# Substitutions in an antibody Fv against an archaeal nucleoside 2-deoxyribosyltransferase

The Fv covered a patch of an archaeal nucleoside 2-deoxyribosyltransferase formed mainly by one helix, the loop and strand following it, and residues from both ends of the chain. All structures were computed rather than measured, so every effect on binding should be read as a prediction.

Target sequence: MKKVFIGQAVTGQDIESLKKEMERVYSALSQAGYKPYSTLEEEGRNKFQKAGDWIRHAFETIDKHDIFLAIVRTEHRSEGMLMEIGYVLSKKKKLVLAINKNVKNSYLADVADEVIEWETLDELESKLEKLKI

Starting Fv: VH: EVQLQESGPSLVKPSQTLSLTCSVTGDSVDDVFWSWIRKFPGNKLEYMGYIRDKEDIYYHPSLKSRISITRDTSKNQYYLQLNSVTTEDTATYYCARFTMDYWGQGTSVTVSS VL: DIVLTQSPATLSVTPGDSVSLSCRASQSVIRILHWYQQKSHESPRLLIKYASRLESGIPSRFSGSGSGTDFTLSINSVETEDFGMYFCQQNYELPFTFGGGTKLEIK

Modelled complex:
């Protein structure tokens, strides 16, 4: 069963709403036969005093996964997610981009191995349930 | 409505091969995952494996040397083959959709001389 | 392998009682944990998927909660048709595993 690391912007999000959304994302990926993971599942996020230590931990975790799934909801680009994508590209790891249709002027689609466009959470869930990579 | 039905022998001799068929109606065997599960005497359930296609098959490590799961999309069926059975393979065998929302009724298989 | 430990092994109750069944995972399964009922000579019946989502056609007296390693199936006002075996199952990591079950029986 292929392991999927999910990268996304967390800053500026309602955390409880994001957790609910991610439960649907996890369920969809599980139904499609993948083992999903994101940093939202990390207990003890406070064990890292510096943001740089968190990013290096993320790289080590990405190394243990087969696929990186980037979820882009808005025009905002988190530094952490961009560094993770750069790491993924340098390691030649599979990059899947799930990008909201309302996002303009993104070059991420040009570097992704697969692109999933979505508008609503229902649409994203439906497409992830059928993901075959 | 999705329905699954197991068929095959109820009695198999030790060292022989157990072969079961799962017939699926109301859904296509193609492009989704399908599972085999067994329940031992004493209510222990074991997940045996799944198939989606020839490149996406899983077998439980304890069974890997003797199990085969295959499919025939033209008949909308998938199959379990378990080689070199012993009395410890006596169980009720279920086919189920990967998400385990639909199960067959189960077929009782006894391995005995 | 992820071990699912169910407790209690047997739960004796009177119809009308409310009960909670526990399932503990040896490591996190996030919320990819399902609950099944199995009566004698029947197939397992899915009750709750993904820890808390009630399956279509299942009475609302059933509910599920939890995430990570600690999960609960609750039955509010047990009815006579609810007696039987209850299993939790994780679909997060292969091999997928089942709990040992809780027998719900009449007191």
């Amino acid at each position: 069963m292929k392991k999927v690391f999910i990268g996304q912007a967390v800053t500026g999000q309602d955390i409880e709403s994001l957790k609910k959304e991610m439960e649907r994302v996890y369920s969809a990926l599980s139904q499609a036969g993948y083992k999903p993971y994101s940093t939202l599942e990390e207990e003890g996020r406070n064990k890292f005093q510096k943001a740089g230590d968190w990013i290096r931990h993320a790289f080590e975790t990405i190394d243990k996964h087969d696929i990186f799934l980037a979820i882009v909801r808005t025009e905002h680009r988190s530094e952490g997610m961009l560094m993770e994508i750069g790491y993924v590209l340098s390691k030649k790891k599979k990059l899947v981009l799930a990008i909201n249709k309302n996002v303009k002027n993104s070059y991420l689609a040009d570097v992704a191995d697969e692109v999933i466009e979505w508008e609503t959470l229902d649409e994203l869930e439906s497409k992830l349930e059928k993901l075959k990579i | 409505e999705v329905q699954l039905q197991e068929s095959g022998p109820s009695l198999v001799k030790p060292s022989q091969t157990l072969s079961l068929t799962c017939s699926v109606t109301g859904d296509s065997v193609d492009d989704v995952f399908w599972s085999w599960i067994r329940k031992f005497p004493g209510n222990k359930l074991e997940y045996m494996g799944y198939i989606r296609d020839k490149e996406d098959i899983y077998y439980h490590p304890s069974l890997k040397s003797r199990i085969s799961i295959t499919r025939d999309t033209s008949k909308n069926q998938y199959y379990l083959q378990l080689n070199s059975v012993t009395t410890e393979d006596t169980a009720t065998y279920y086919c189920a959709r990967f998400t385990m929302d639909y199960w067959g009724q189960g077929t009782s298989v006894t391995v005995s001389s | 392998d992820i071990v699912l430990t169910q407790s209690p092994a047997t739960l004796s109750v009177t119809p009308g009682d409310s009960v909670s069944l526990s399932c503990r995972a040896s490591q996190s399964v996030i919320r990819i944990l399902h609950w099944y009922q199995q009566k004698s000579h029947e197939s397992p019946r899915l009750l709750i998927k993904y820890a808390s989502r009630l399956e279509s056609g299942i009475p609302s007296r059933f509910s599920g909660s939890g995430s990570g390693t600690d999960f609960t199936l609750s039955i509010n006002s047990v009815e006579t048709e609810d007696f039987g075996m209850y299993f939790c199952q994780q679909n997060y990591e292969l091999p997928f595993t089942f709990g040992g079950g809780t027998k719900l029986e009449i007191k």

Numbering is sequential along each chain. Binder residues carry the prefix VH or VL, and residues without a prefix belong to the target. Each substitution was made in the parent, the best design up to that point.

In the starting model, the VL loops lay across the helix from E23 to S30 and the strand at K35 and P36, and also reached M1 and E41. The VH loops met Q31, G33 and K132.

## VH F98E

VH F98E, in CDR-H3, was predicted to destabilize the complex greatly. The phenylalanine had rested against G33, whereas the glutamate design could not be placed reliably on the target. Glycine leaves its backbone accessible to a flat ring, and a carboxylate was probably a poor substitute on that uncharged surface. The starting Fv remained the parent.

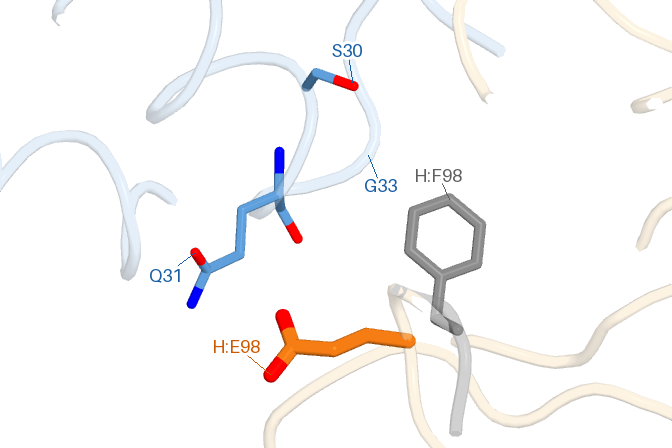
VH F98E near S30, Q31 and G33, with the old side chain gray, the new one orange and target residues blue. Throughout, dashed lines are the polar contacts of just the one model drawn; the discussion ignores those that don't recur across predictions.

## VL Y50N

With VL Y50N, in CDR-L2, the modelled interaction became much weaker. Tyrosine had lain against S27 in the helix, and asparagine hydrogen-bonded to that residue instead. Hydrogen bonds also appeared from VL K49 to Q31 and from the VL N91 backbone to S30. These polar contacts apparently could not replace the fit of the tyrosine, which was retained.

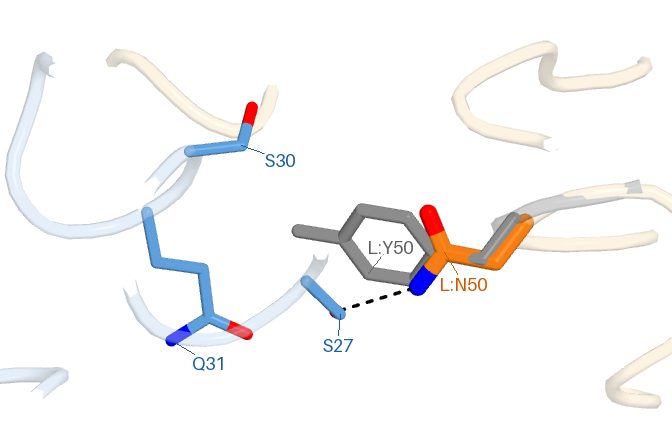
VL Y50N with target residues S27, S30 and Q31.

## VL Y92F

The predicted effect of VL Y92F, in CDR-L3, was strongly negative. Tyrosine had covered K35 and P36 and hydrogen-bonded to the P36 backbone; with phenylalanine, the binding mode became uncertain. Since only the hydroxyl was removed, that group may have helped seat the ring on the strand. The substitution was dropped.

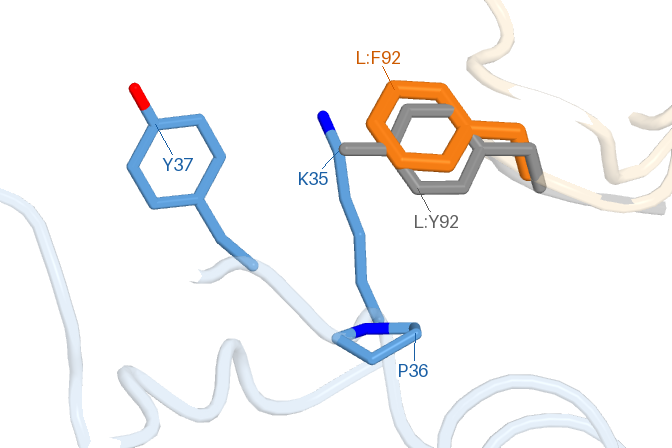
VL Y92F beside K35, P36 and Y37.

## VL L94V

VL L94V, in CDR-L3, strengthened the modelled interaction, and this design became the parent. Both leucine and valine made nonpolar contact with M1. The shorter, β-branched side chain may have fitted the methionine with less conformational freedom to lose, although the contacts alone did not explain the gain.

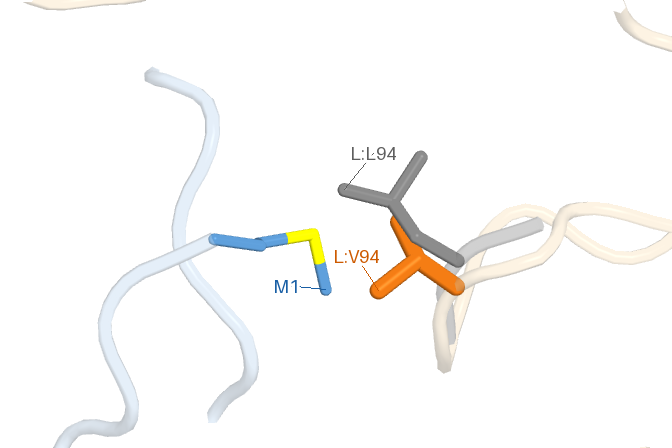
VL L94V next to the target's M1.

## VL E93D

VL E93D, in CDR-L3, left predicted stability essentially unchanged. Aspartate preserved both the packing and the salt bridge that glutamate had made with K35, suggesting that the flexible lysine could accommodate either length of acid. The parent kept its glutamate.

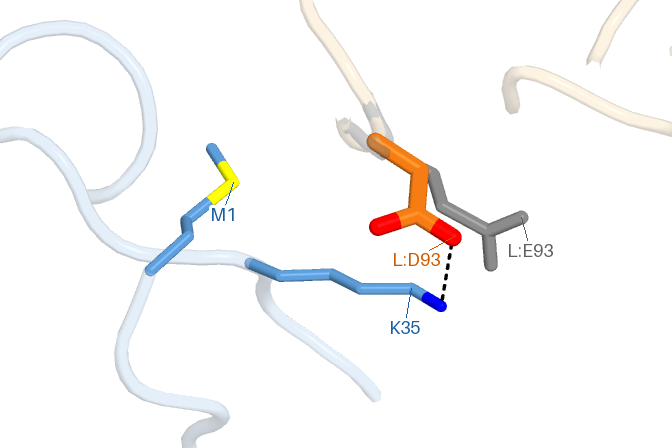
VL E93D with M1 and K35.

## VL Y50W

A large destabilization was predicted for VL Y50W. In the parent, the tyrosine lay against S27 and now also hydrogen-bonded to its backbone. Tryptophan gave no dependable model of the complex, perhaps because the indole was too broad for this part of the helix and lacked the hydroxyl. It was not carried forward.

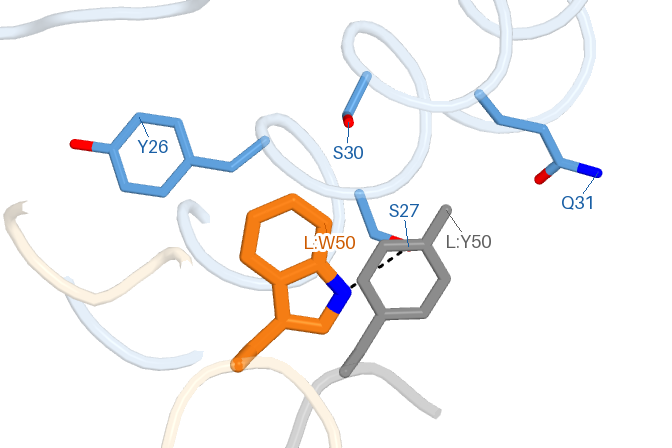
VL Y50W beside Y26, S27, S30 and Q31.

## VH F98I

VH F98I had a strongly negative predicted effect and was discarded. The parent's ring covered G33, but the isoleucine design had no well-defined position on the target. Together with the glutamate result, this suggested that the site needed a flat aromatic face, with hydrophobicity alone being insufficient.

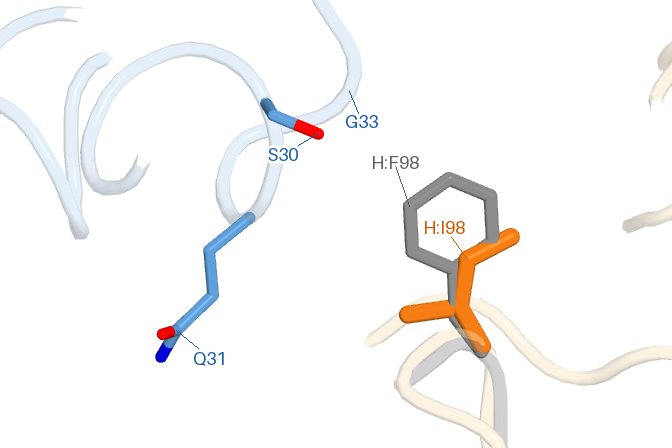
VH F98I laid onto the parent's pose, with S30, Q31 and G33.

## VH D53G

The modelled interaction weakened with VH D53G, in CDR-H2. Aspartate had formed a salt bridge with K132, whereas glycine made no persistent contact. Elsewhere, VL R53 came close to R24, another positive charge. Both the lost pairing and the added repulsion may have contributed, and the aspartate stayed.

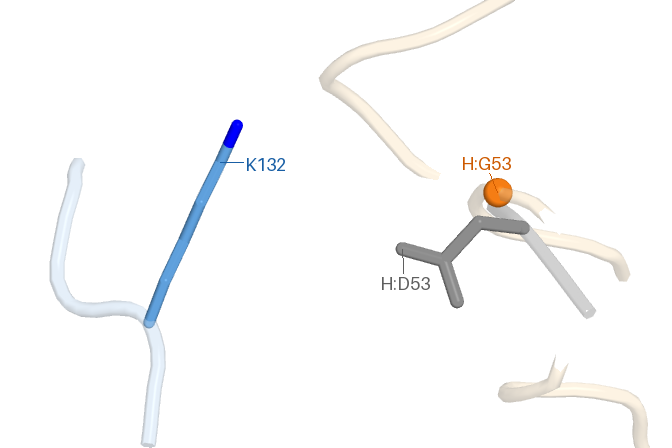
VH D53G and the target's K132.

## VL I32Y

VL I32Y, in CDR-L1, was predicted to destabilize the complex severely. Isoleucine had nestled against S30 and P36, bridging helix and strand, and no reliable arrangement emerged with tyrosine. The space was probably too tight for the larger ring. The parent was unchanged.

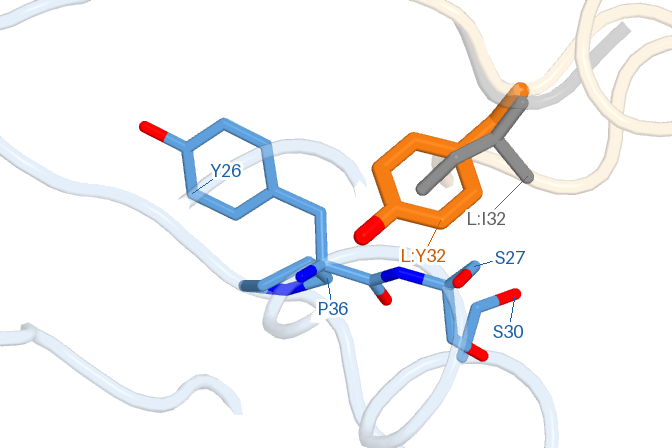
VL I32Y laid onto the parent's pose, with Y26, S27, S30 and P36.

## VL R31K

For VL R31K, in CDR-L1, the predicted effect was positive. Like arginine, lysine lay along E23 and formed a salt bridge with it. Its more compact charged group may have suited this helical glutamate, but the contacts did not distinguish the two. The substitution joined VL L94V in the new parent.

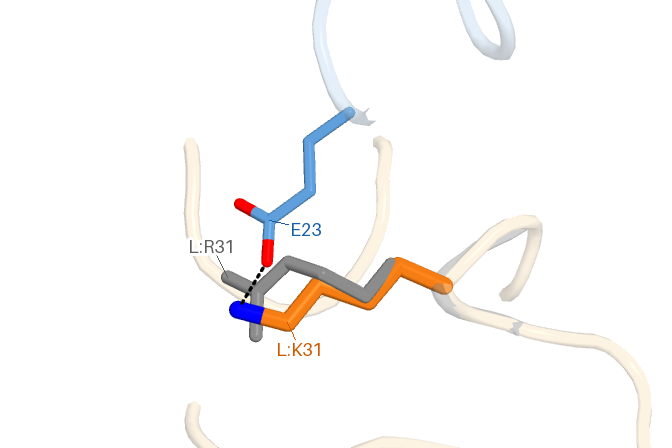
VL R31K next to E23.

## VL N91P

VL N91P, in CDR-L3, was predicted to stabilize the complex and was carried forward. Asparagine and proline each only grazed M1 and S30, and VH F33 lost its contact with G33, so added contacts did not account for the gain. Proline restricts the backbone and may have held the loop in a shape suited to the target.

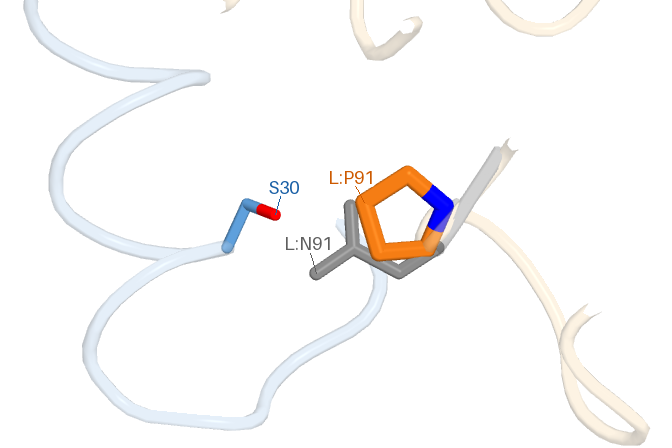
VL N91P near S30.

## VH V32K

The predicted effect of VH V32K, in CDR-H1, was about neutral. Neither side chain engaged the target consistently, which probably explained why the added charge was tolerated. Neighbouring VH F33 regained its contact with G33 without evident benefit, and the valine was kept.

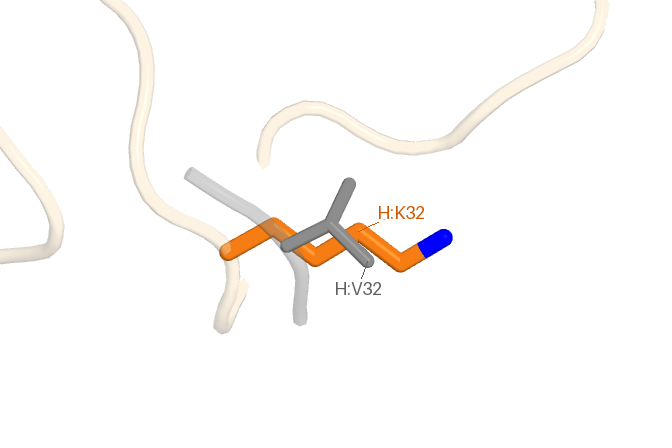
VH V32K, with no target residue close enough to be drawn.

## VL Y50R

VL Y50R made the modelled interaction far weaker and was rejected. Tyrosine had supplied packing and a backbone hydrogen bond at S27, while the arginine design could not be positioned with confidence. As asparagine and tryptophan had also fared poorly, the site seemed to require tyrosine's particular combination of ring size and hydroxyl.

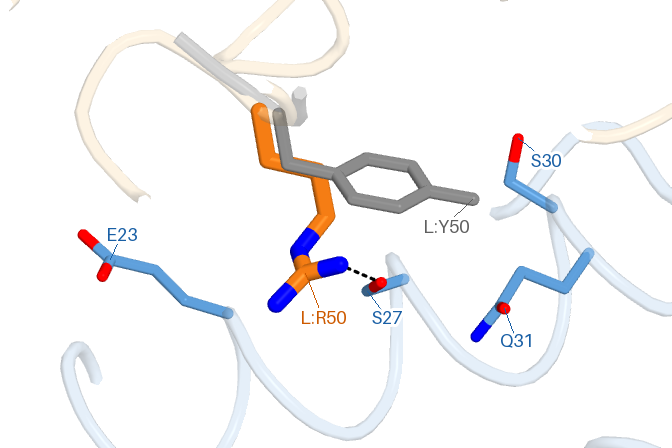
VL Y50R with E23, S27, S30 and Q31.

## VL Y92Q

A strongly negative effect was predicted for VL Y92Q. In this parent, tyrosine still covered K35 and P36, although without the earlier hydrogen bond. Glutamine kept only the K35 contact. Given the phenylalanine result, neither a ring nor a polar group appeared sufficient alone, and the tyrosine remained.

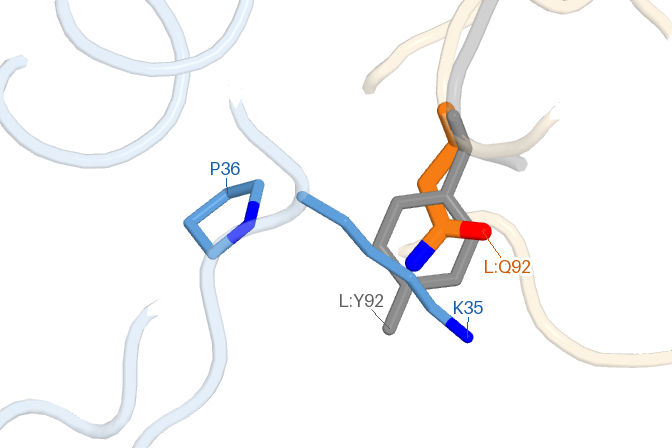
VL Y92Q beside K35 and P36.

## VH D31G

With VH D31G, in CDR-H1, the modelled interaction stayed about the same. The aspartate had formed a salt bridge with K132 in the starting Fv but only brushed it in this parent. Glycine made no lasting contact, so little seemed to have been lost. The substitution was not adopted.

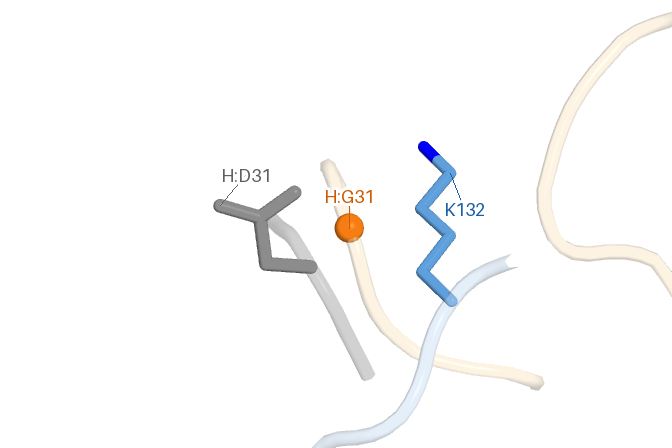
VH D31G near K132.

## VL R31K, VL N91P and VL L94V together

The best design carried these three substitutions, and its modelled interaction was far stronger than that of the starting Fv. Its interface was predicted with confidence and included hydrogen bonds from VL R53 to S27 and the E23 backbone.

Final Fv: VH: EVQLQESGPSLVKPSQTLSLTCSVTGDSVDDVFWSWIRKFPGNKLEYMGYIRDKEDIYYHPSLKSRISITRDTSKNQYYLQLNSVTTEDTATYYCARFTMDYWGQGTSVTVSS VL: DIVLTQSPATLSVTPGDSVSLSCRASQSVIKILHWYQQKSHESPRLLIKYASRLESGIPSRFSGSGSGTDFTLSINSVETEDFGMYFCQQPYEVPFTFGGGTKLEIK

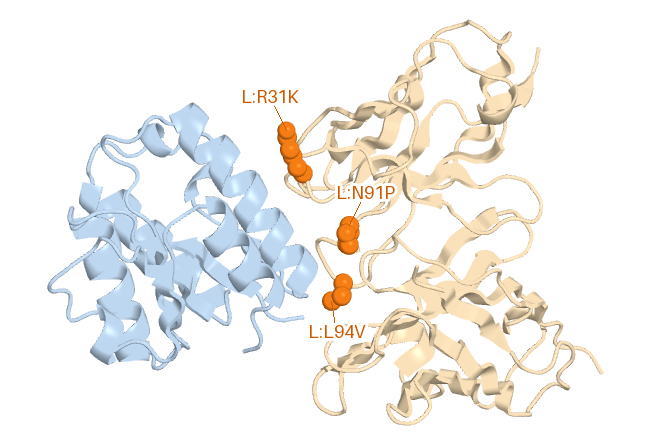
The final complex, with the target pale blue, the binder pale orange and the side chains of VL K31, VL P91 and VL V94 as orange spheres.

## What the target wants from a binder

The predictions favored closely fitting side chains at the centre of the interface: VL Y50 on S27, VL I32 against S30 and P36, VL Y92 over K35 and P36, and VH F98 on G33. Every replacement tried at these positions was strongly disfavored, even an exchange of one aromatic ring for another.

Around this centre, the models favored complementary charges, with VL K31 (preferred to arginine) facing E23, VH D53 facing K132, and either acid at VL position 93 facing K35. In CDR-L3 they preferred the compact VL V94 against M1 and the rigid VL P91, while VH positions 31 and 32 tolerated the substitutions tried. Overall, the predictions favored refining the rim and the supporting loop, and avoiding both the loss of the acid at VH position 53 and changes of size or polarity at the centre.